The target is a DUF493 domain-containing protein from Marispirochaeta.

Target sequence: MQDPADPDYPEGMNDSPQILYPARIMMKVIMSAKETEEENRRRIHDTVAPLGYQPSGFSSRLSRKGRWMSISFFAEVESNSALQKLYQTLAELPGAQVVL

Starting nanobody, numbered sequentially along the chain: EVQLVESGGGLVQPGGSLRLSCAASGFTFSSYGMAWFRQAPGKEREGVSGIFIKIGLTYYADSVKGRFTISSDNAKNTVYLQMNSLRPEDTAVYYCARAKNKGGRPGEASLYEYWGKGTLVTVSS

Structure prediction before any mutation:
Amino acid sequence: MQDPADPDYPEGMNDSPQILYPARIMMKVIMSAKETEEENRRRIHDTVAPLGYQPSGFSSRLSRKGRWMSISFFAEVESNSALQKLYQTLAELPGAQVVL
Amino acid sequence: EVQLVESGGGLVQPGGSLRLSCAASGFTFSSYGMAWFRQAPGKEREGVSGIFIKIGLTYYADSVKGRFTISSDNAKNTVYLQMNSLRPEDTAVYYCARAKNKGGRPGEASLYEYWGKGTLVTVSS
């Protein structure tokens, strides 16, 4: 049963445990689906590469209504301060709506 | 100036319900992640639930899934936490928090910049 008026929710729910660094962390970036998956993946890669990340394990999912694209990837994060910088950097990516 | 004001805490019996409110001001309400954290006496502050209002995305700690519901009323710049089937272990001070940016994880307090003063919830017979 679908509701075309409701926004789709991407996967990547609650992460309760305290992170022990260094850690391999799954990141999600919610992007507008106006750009292609390949272009959004490339933009993410190019955004985090200057920080020294080699993101891996890319996967993506369109929302049920097709308005949003969730792009997931793994990053090797050395510390909490590095995690904060990664979030800040991804939040500034043009087209990024939410960073999880 | 960013302000977050929690309300709705109180004393309730096990199995009861409470609804917490977080009135927000001083920023564009829909542009940031909002979260509820809680801290029981002698415990570390822990994430409970989060919402990204712009896209309606919600998160829950495993311990509260199915019992708690986070929501927002954009016209009132308010985030709610509906807490059902309350248990003694839910006893804590509940804090509303706003993320530093449009990123956030409910379990990572370091990603949150502004905090309310908290509202006490006591679940006891």
């Amino acid at each position: 049963m679908q509701d075309p008026a409701d926004p789709d929710y991407p996967e990547g729910m609650n992460d309760s445990p305290q992170i022990l660094y260094p850690a391999r962390i799954m990141m999600k970036v919610i992007m507008s689906a106006k750009e292609t998956e390949e272009e959004n993946r490339r933009r993410i890669h190019d955004t985090v590469a200057p920080l020294g990340y080699q993101p891996s394990g890319f996967s993506s999912r369109l929302s049920r209504k097709g308005r949003w694209m969730s792009i997931s990837f793994f990053a090797e994060v050395e510390s909490n301060s590095a995690l904060q910088k990664l979030y800040q950097t991804l939040a500034e990516l043009p087209g990024a709506q939410v960073v999880l | 100036e960013v302000q977050l004001v929690e309300s709705g805490g109180g004393l309730v019996q096990p199995g009861g319900s409470l609804r917490l409110s977080c009135a927000a001001s001083g920023f564009t309400f829909s542009s940031y992640g909002m979260a509820w954290f809680r801290q029981a006496p002698g415990k570390e502050r822990e994430g409970v639930s989060g919402i990204f209002i712009k896209i309606g995305l919600t998160y829950y700690a495993d311990s509260v899934k199915g019992r708690f519901t986070i929501s927002s009323d954009n016209a009132k710049n308010t985030v709610y936490l509906q807490m059902n089937s309350l248990r003694p272990e839910d006893t804590a001070v509940y804090y509303c928090a706003r993320a530093k940016n449009k990123g956030g994880r409910p379990g990572e307090a370091s990603l949150y910049e502004y905090w309310g003063k908290g509202t006490l919830v006591t679940v006891s017979s």

All structures and binding effects here are computed, and only experiments could confirm them.

## Design 1

Q: What does p.Ile55Phe + p.Pro106Met + p.Ser110Thr do to the starting nanobody?

A: Predicted binding is essentially unchanged, so the starting sequence remains the parent, the best design so far. In CDR2, Phe55 keeps isoleucine's contacts with target Trp68 and Val98 and adds Gln97. In CDR3, Met106 only grazes target Asn14, as proline does. Thr110 preserves serine's hydrogen bond to target Asn80, but rests against that residue instead of Gln84.

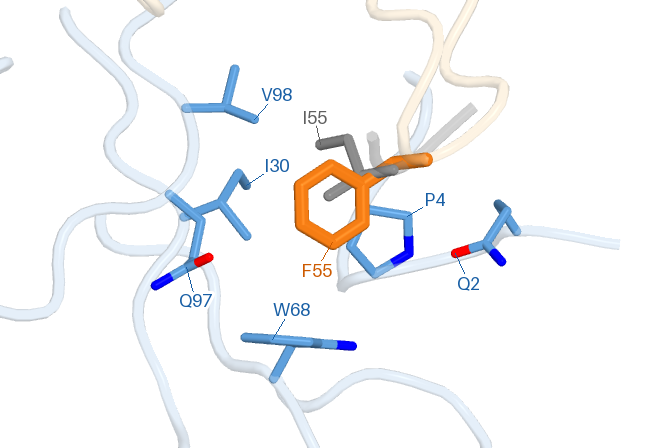
The p.Ile55Phe replacement near target Trp68, Gln97 and Val98, with the old side chain gray, the new one orange and target residues blue. Each close-up shows one of several predicted models, with close polar atoms joined by dashes; some don't hold up in repeat predictions, and the text doesn't count them.

## Design 2

Q: How does p.Gly103Ser + p.Arg105Asp in CDR3 fare?

A: It is expected to be a much weaker binder, and no reliable pose emerges. The parent's Arg105 hydrogen-bonds to target Tyr87 and the Met26 backbone, which short, acidic aspartate probably cannot reproduce. Ser103 may also contribute, adding a hydroxyl near target Tyr87 and Val99.

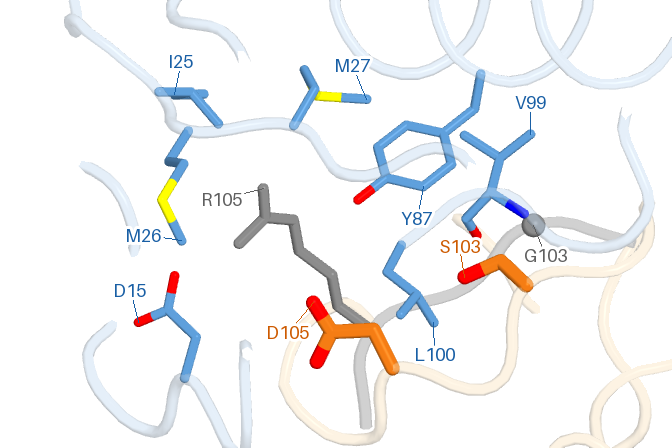
The p.Gly103Ser + p.Arg105Asp variant laid onto the parent's pose, near target Met26, Tyr87 and Val99.

## Design 3

Q: What follows from p.Arg105Lys + p.Glu108Phe + p.Ser110Pro, all in CDR3?

A: The predicted effect is negative. Lys105 lies against target Ile25 and Tyr87 without arginine's hydrogen bonds. Phe108 and Pro110 both give up hydrogen bonds to target Asn80. The phenyl ring contacts target Ile19, Asn80, Leu83 and Gln84, but this apparently fails to compensate.

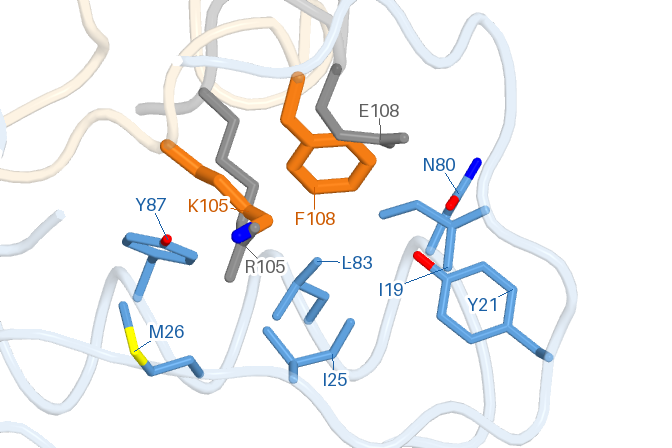
The p.Arg105Lys + p.Glu108Phe replacements beside target Ile19, Ile25, Asn80 and Tyr87.

## Design 4

Q: What happens with p.Lys100Leu + p.Gly103Met in CDR3?

A: The pair is predicted to strengthen binding and becomes the parent. Leu100 loses lysine's hydrogen bond to target Gln84 and only brushes Gln88. Met103 settles against target Tyr87, Gln88 and Val99, a patch glycine hardly reaches, while binder Arg105 gains contact with target Met13. Covering that largely nonpolar patch plausibly helps, although neither replacement is tested alone.

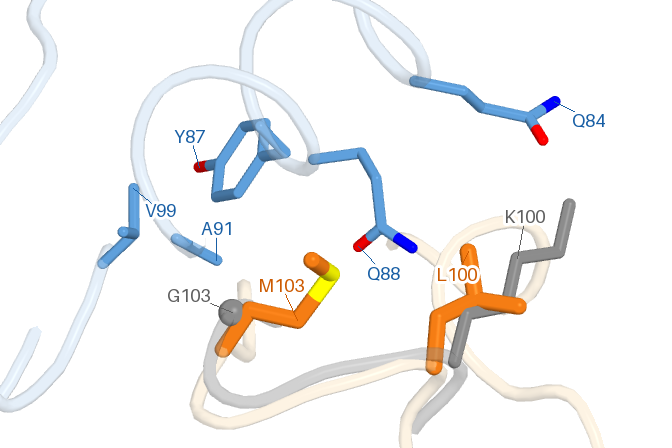
The p.Lys100Leu + p.Gly103Met replacements near target Gln84, Tyr87, Gln88 and Val99.

## Design 5

Q: How does p.Met103Gly + p.Pro106Ile in CDR3 compare with this parent?

A: Predicted binding is weaker. Gly103 leaves the target's Tyr87 patch mostly uncovered, and Ile106 contacts target Asn14 but loses proline's contact with Met13. The binder shifts, and its Glu108 no longer hydrogen-bonds to target Asn80. This fits a benefit from nonpolar bulk at 103, though losing proline's rigidity could also matter.

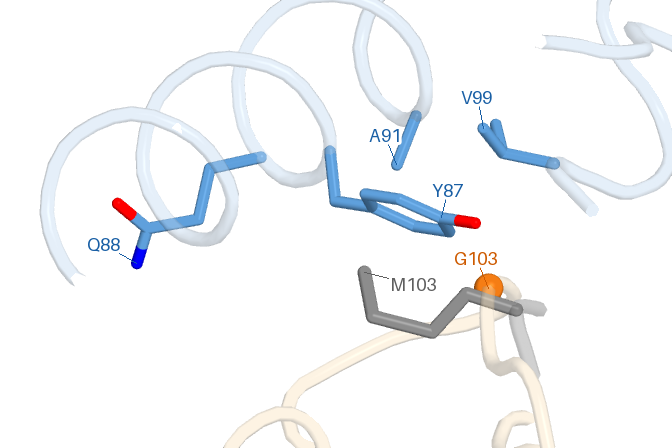
The p.Met103Gly replacement beside target Tyr87, Gln88 and Val99.

## Design 6

Q: What is the effect of p.Met103Ser + p.Ser110Pro in CDR3?

A: It is predicted to impair binding severely, leaving the placement uncertain. Small, polar serine probably cannot cover target Tyr87 and Val99 as methionine does. Proline lacks the hydroxyl that bonds to target Asn80 and may also constrain the loop.

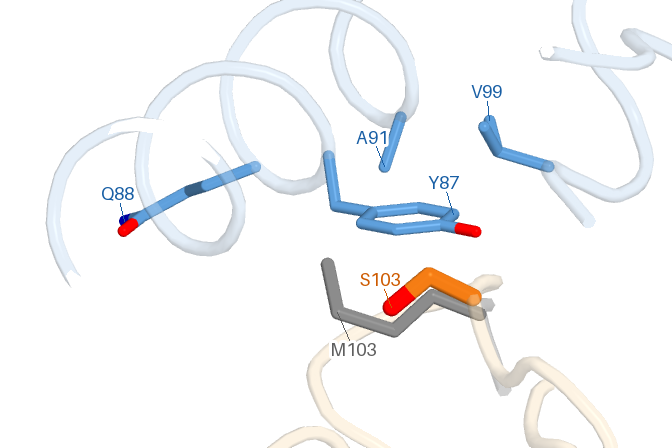
The p.Met103Ser replacement near target Tyr87, Gln88 and Val99.

## Design 7

Q: What comes of p.Phe52Leu + p.Ile55Arg + p.Ser110Lys, spanning CDR2 and CDR3?

A: Predicted binding is far weaker, with no dependable model of the complex. In the parent, Phe52 rests on target Val98 and Leu100, and Ile55 on Ile30, Trp68 and Val98. A smaller side chain at 52 and a charge at 55 probably suit this hydrophobic surface poorly. Lys110 also replaces a short partner for target Asn80 with a long one.

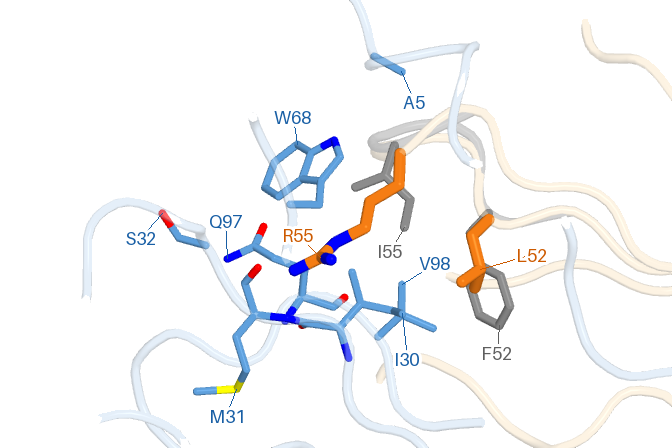
The p.Phe52Leu + p.Ile55Arg replacements laid onto the parent's pose, near target Ile30, Trp68 and Val98.

## Design 8

Q: How does p.Lys54Val + p.Asn101Val turn out?

A: The predicted effect is strongly negative, and the binder cannot be placed reliably. The parent's Lys54, in CDR2, has no stable target contact, while Asn101, in CDR3, touches target Ala91. These contacts do not explain so large a loss; branched valines might disturb the loops' shapes.

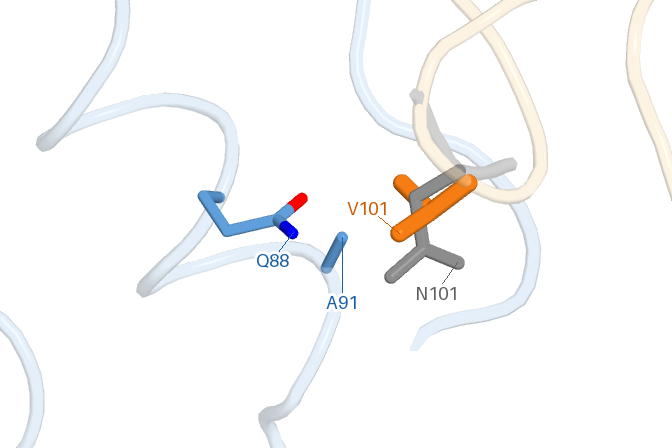
The p.Asn101Val replacement laid onto the parent's pose, beside target Gln88 and Ala91.

## Design 9

Q: What does p.Gly56Gln + p.Gly104Tyr + p.Pro106Asp do?

A: This is expected to be a far weaker binder, with an unresolved pose. In the parent's CDR3, Gly104 pairs backbone to backbone with target Val99, where a bulky ring may not fit. Asp106 puts a charge where proline meets target Met13 and Asn14. Gly56, in CDR2, only skims target Asp6 and Pro7.

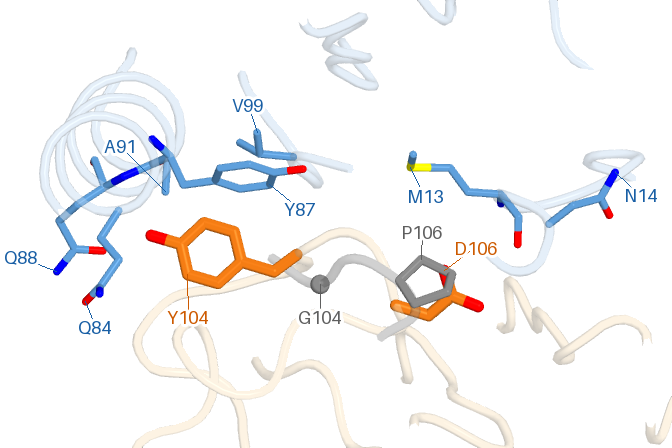
The p.Gly104Tyr + p.Pro106Asp replacements laid onto the parent's pose, near target Met13, Asn14 and Val99.

## Design 10

Q: What about p.Phe52Tyr + p.Gly56Lys in CDR2, joined by p.Leu111Met in CDR3?

A: The combination is predicted to weaken binding greatly. Tyr52 keeps phenylalanine's contacts with target Val98 and Leu100, and Lys56 scarcely reaches Asp6. Met111 retains leucine's contact with target Tyr87 but loses Gln84. The binder shifts, separating its Asn101, Met103 and Arg105 from target Ala91, Val99 and Met13, respectively, so the cost may be spread across CDR3.

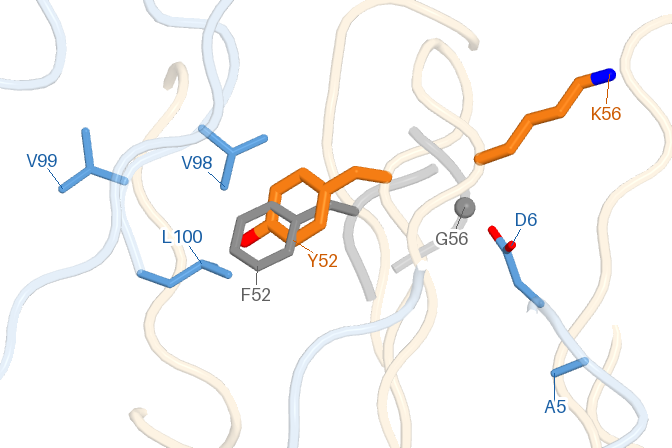
The p.Phe52Tyr + p.Gly56Lys replacements near target Asp6, Val98 and Leu100.

## Design 11

Q: How does p.Phe52Arg + p.Pro106Leu + p.Ser110Arg fare?

A: Predicted binding is much weaker, and no trustworthy pose results. Arg52 brings a charge to hydrophobic target Val98 and Leu100, a likely mismatch. Arg110 may be too long to copy serine's bond to target Asn80. The role of Leu106, replacing proline beside target Met13 and Asn14, cannot be separated from theirs.

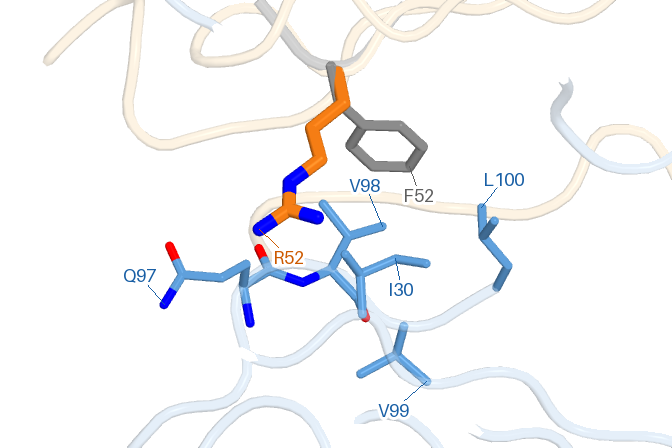
The p.Phe52Arg replacement laid onto the parent's pose, near target Val98 and Leu100.

## Design 12

Q: What results from p.Phe52Tyr + p.Arg105Asp?

A: The pair is predicted to impair binding sharply, with the pose left in doubt. Aspartate again removes arginine's reach and positive charge near target Met26 and Tyr87. Tyr52 adds a hydroxyl beside nonpolar target Val98 and Leu100, so either replacement could be responsible.

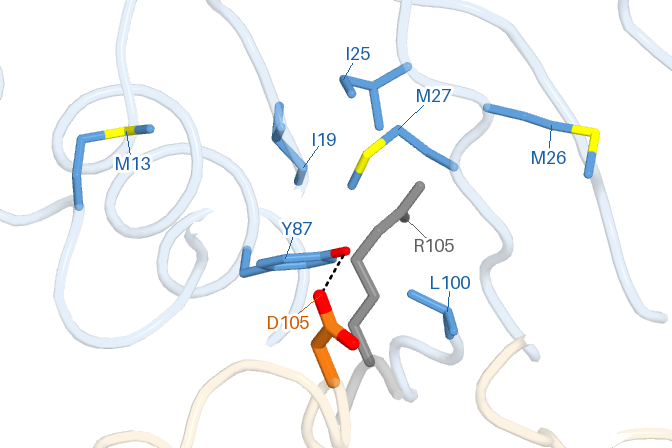
The p.Arg105Asp replacement near target Met13, Met26 and Tyr87.

## Design 13

Q: What happens with p.Phe52Tyr + p.Gly104Ser + p.Arg105Ile?

A: The predicted effect is heavily negative, and the modelled placement is unreliable. Isoleucine's side chain cannot make arginine's hydrogen bonds to target Met26 and Tyr87. Ser104 may hinder backbone pairing with target Val99, while Tyr52 again adds polarity beside Val98 and Leu100.

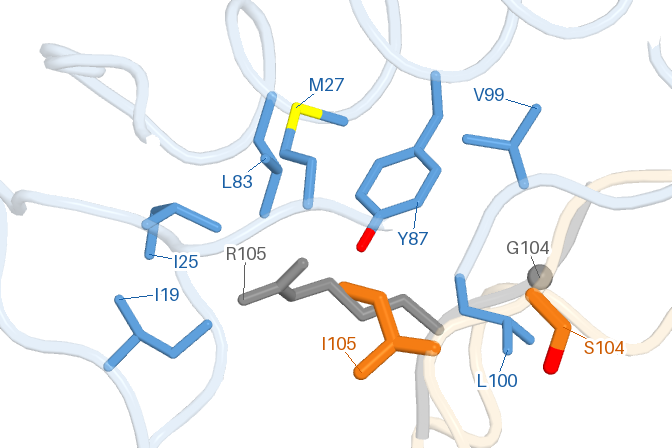
The p.Gly104Ser + p.Arg105Ile replacements near target Ile25, Tyr87 and Val99.

## Design 14

Q: How does p.Phe52Ile + p.Gly104Val + p.Ser110Gly compare?

A: It is expected to be a much weaker binder. Ile52 holds target Val98 but loses Leu100, and Gly110 trades serine's bond to target Asn80 for a backbone bond to Gln84. Val104 still pairs with target Val99, so that bond does not strictly require glycine. However, the binder shifts and its Ile55 leaves target Ile30 and Trp68, suggesting a poorer CDR2 fit.

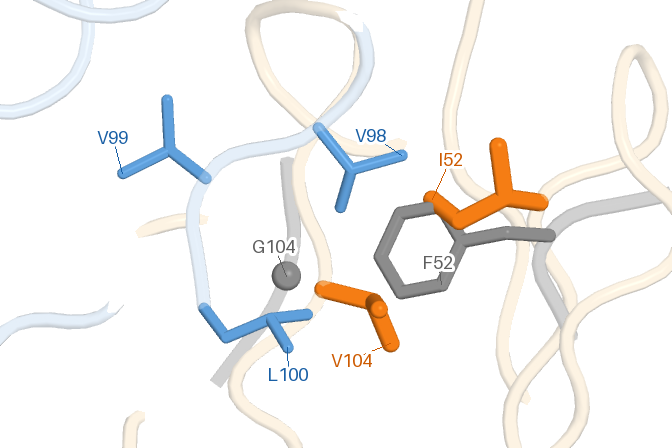
The p.Phe52Ile + p.Gly104Val replacements beside target Val98, Val99 and Leu100.

## Design 15

Q: What does p.Ile53Leu + p.Leu100Asn + p.Gly104Ser bring?

A: Predicted binding is far weaker, without a credible pose. The parent's Ile53, in CDR2, makes no lasting target contact, and its Leu100 only grazes target Gln88. Suspicion therefore falls on Ser104, next to target Val99, though indirect effects on loop shape remain possible.

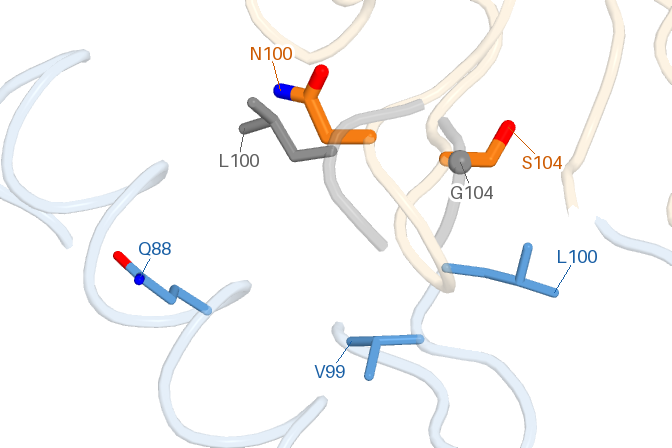
The p.Leu100Asn + p.Gly104Ser replacements near target Gln88 and Val99.

## Design 16

Q: What is the effect of p.Met103Val + p.Arg105Lys + p.Pro106Leu in CDR3?

A: The set is predicted to improve binding and is carried forward. Val103 retains only methionine's contact with target Tyr87. Lys105 loses arginine's hydrogen bond to Tyr87, but keeps the one to the Met26 backbone, contacts Ile19 and forms a salt bridge with target Asp15. Leu106 moves from proline's partners, Met13 and Asn14, to Asp15, hydrogen-bonding through a backbone that, unlike proline's, can act as a donor.

Engaging Asp15 may outweigh the hydrogen bonds that binder Glu108 and Ser110 lose to target Asn80. Lys105 and Leu106 each appear in earlier designs predicted to be weaker, so context probably matters.

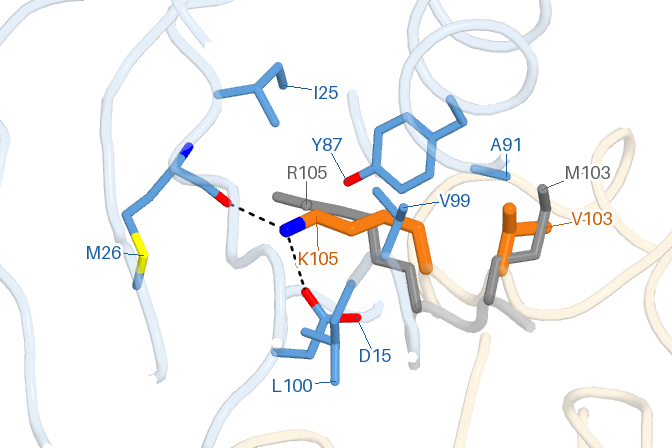
The p.Met103Val + p.Arg105Lys replacements near target Asp15, Met26 and Tyr87.

## What the predictions favor

The best design overall is design 16, which differs from the start by p.Lys100Leu + p.Gly103Val + p.Arg105Lys + p.Pro106Leu. Its predicted binding is stronger than the starting nanobody's, and its modelled interface is moderately confident.

Final sequence: EVQLVESGGGLVQPGGSLRLSCAASGFTFSSYGMAWFRQAPGKEREGVSGIFIKIGLTYYADSVKGRFTISSDNAKNTVYLQMNSLRPEDTAVYYCARALNKVGKLGEASLYEYWGKGTLVTVSS

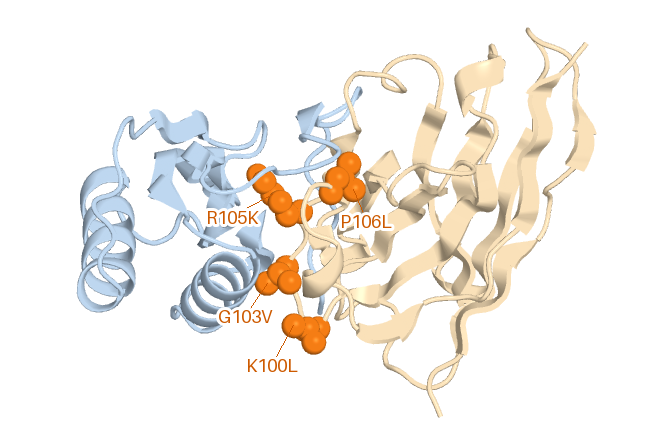
The whole final complex, with the target pale blue, the binder pale orange and side chains that differ from the start as orange spheres.

The predictions favor hydrophobic CDR2 side chains, Phe52 and Ile55 or possibly Phe55, against the target surface formed by Ile30, Trp68, Val98 and Leu100. In CDR3, they favor backbone pairing of Lys102 and Gly104 with target Val99, nonpolar residues at 103 and 111 against target Tyr87, and a long, positive side chain at 105 reaching Met26 and ideally Asp15. Binder residues 57 to 62 add contacts along target Gly12 to Pro17.

They disfavor replacing Phe52 or Gly104, putting serine at 103, and putting aspartate or isoleucine at 105. Proline or long, charged residues at 110 also appear only in designs predicted to be weaker. Because every design combines replacements, these preferences are inferences from patterns across the designs.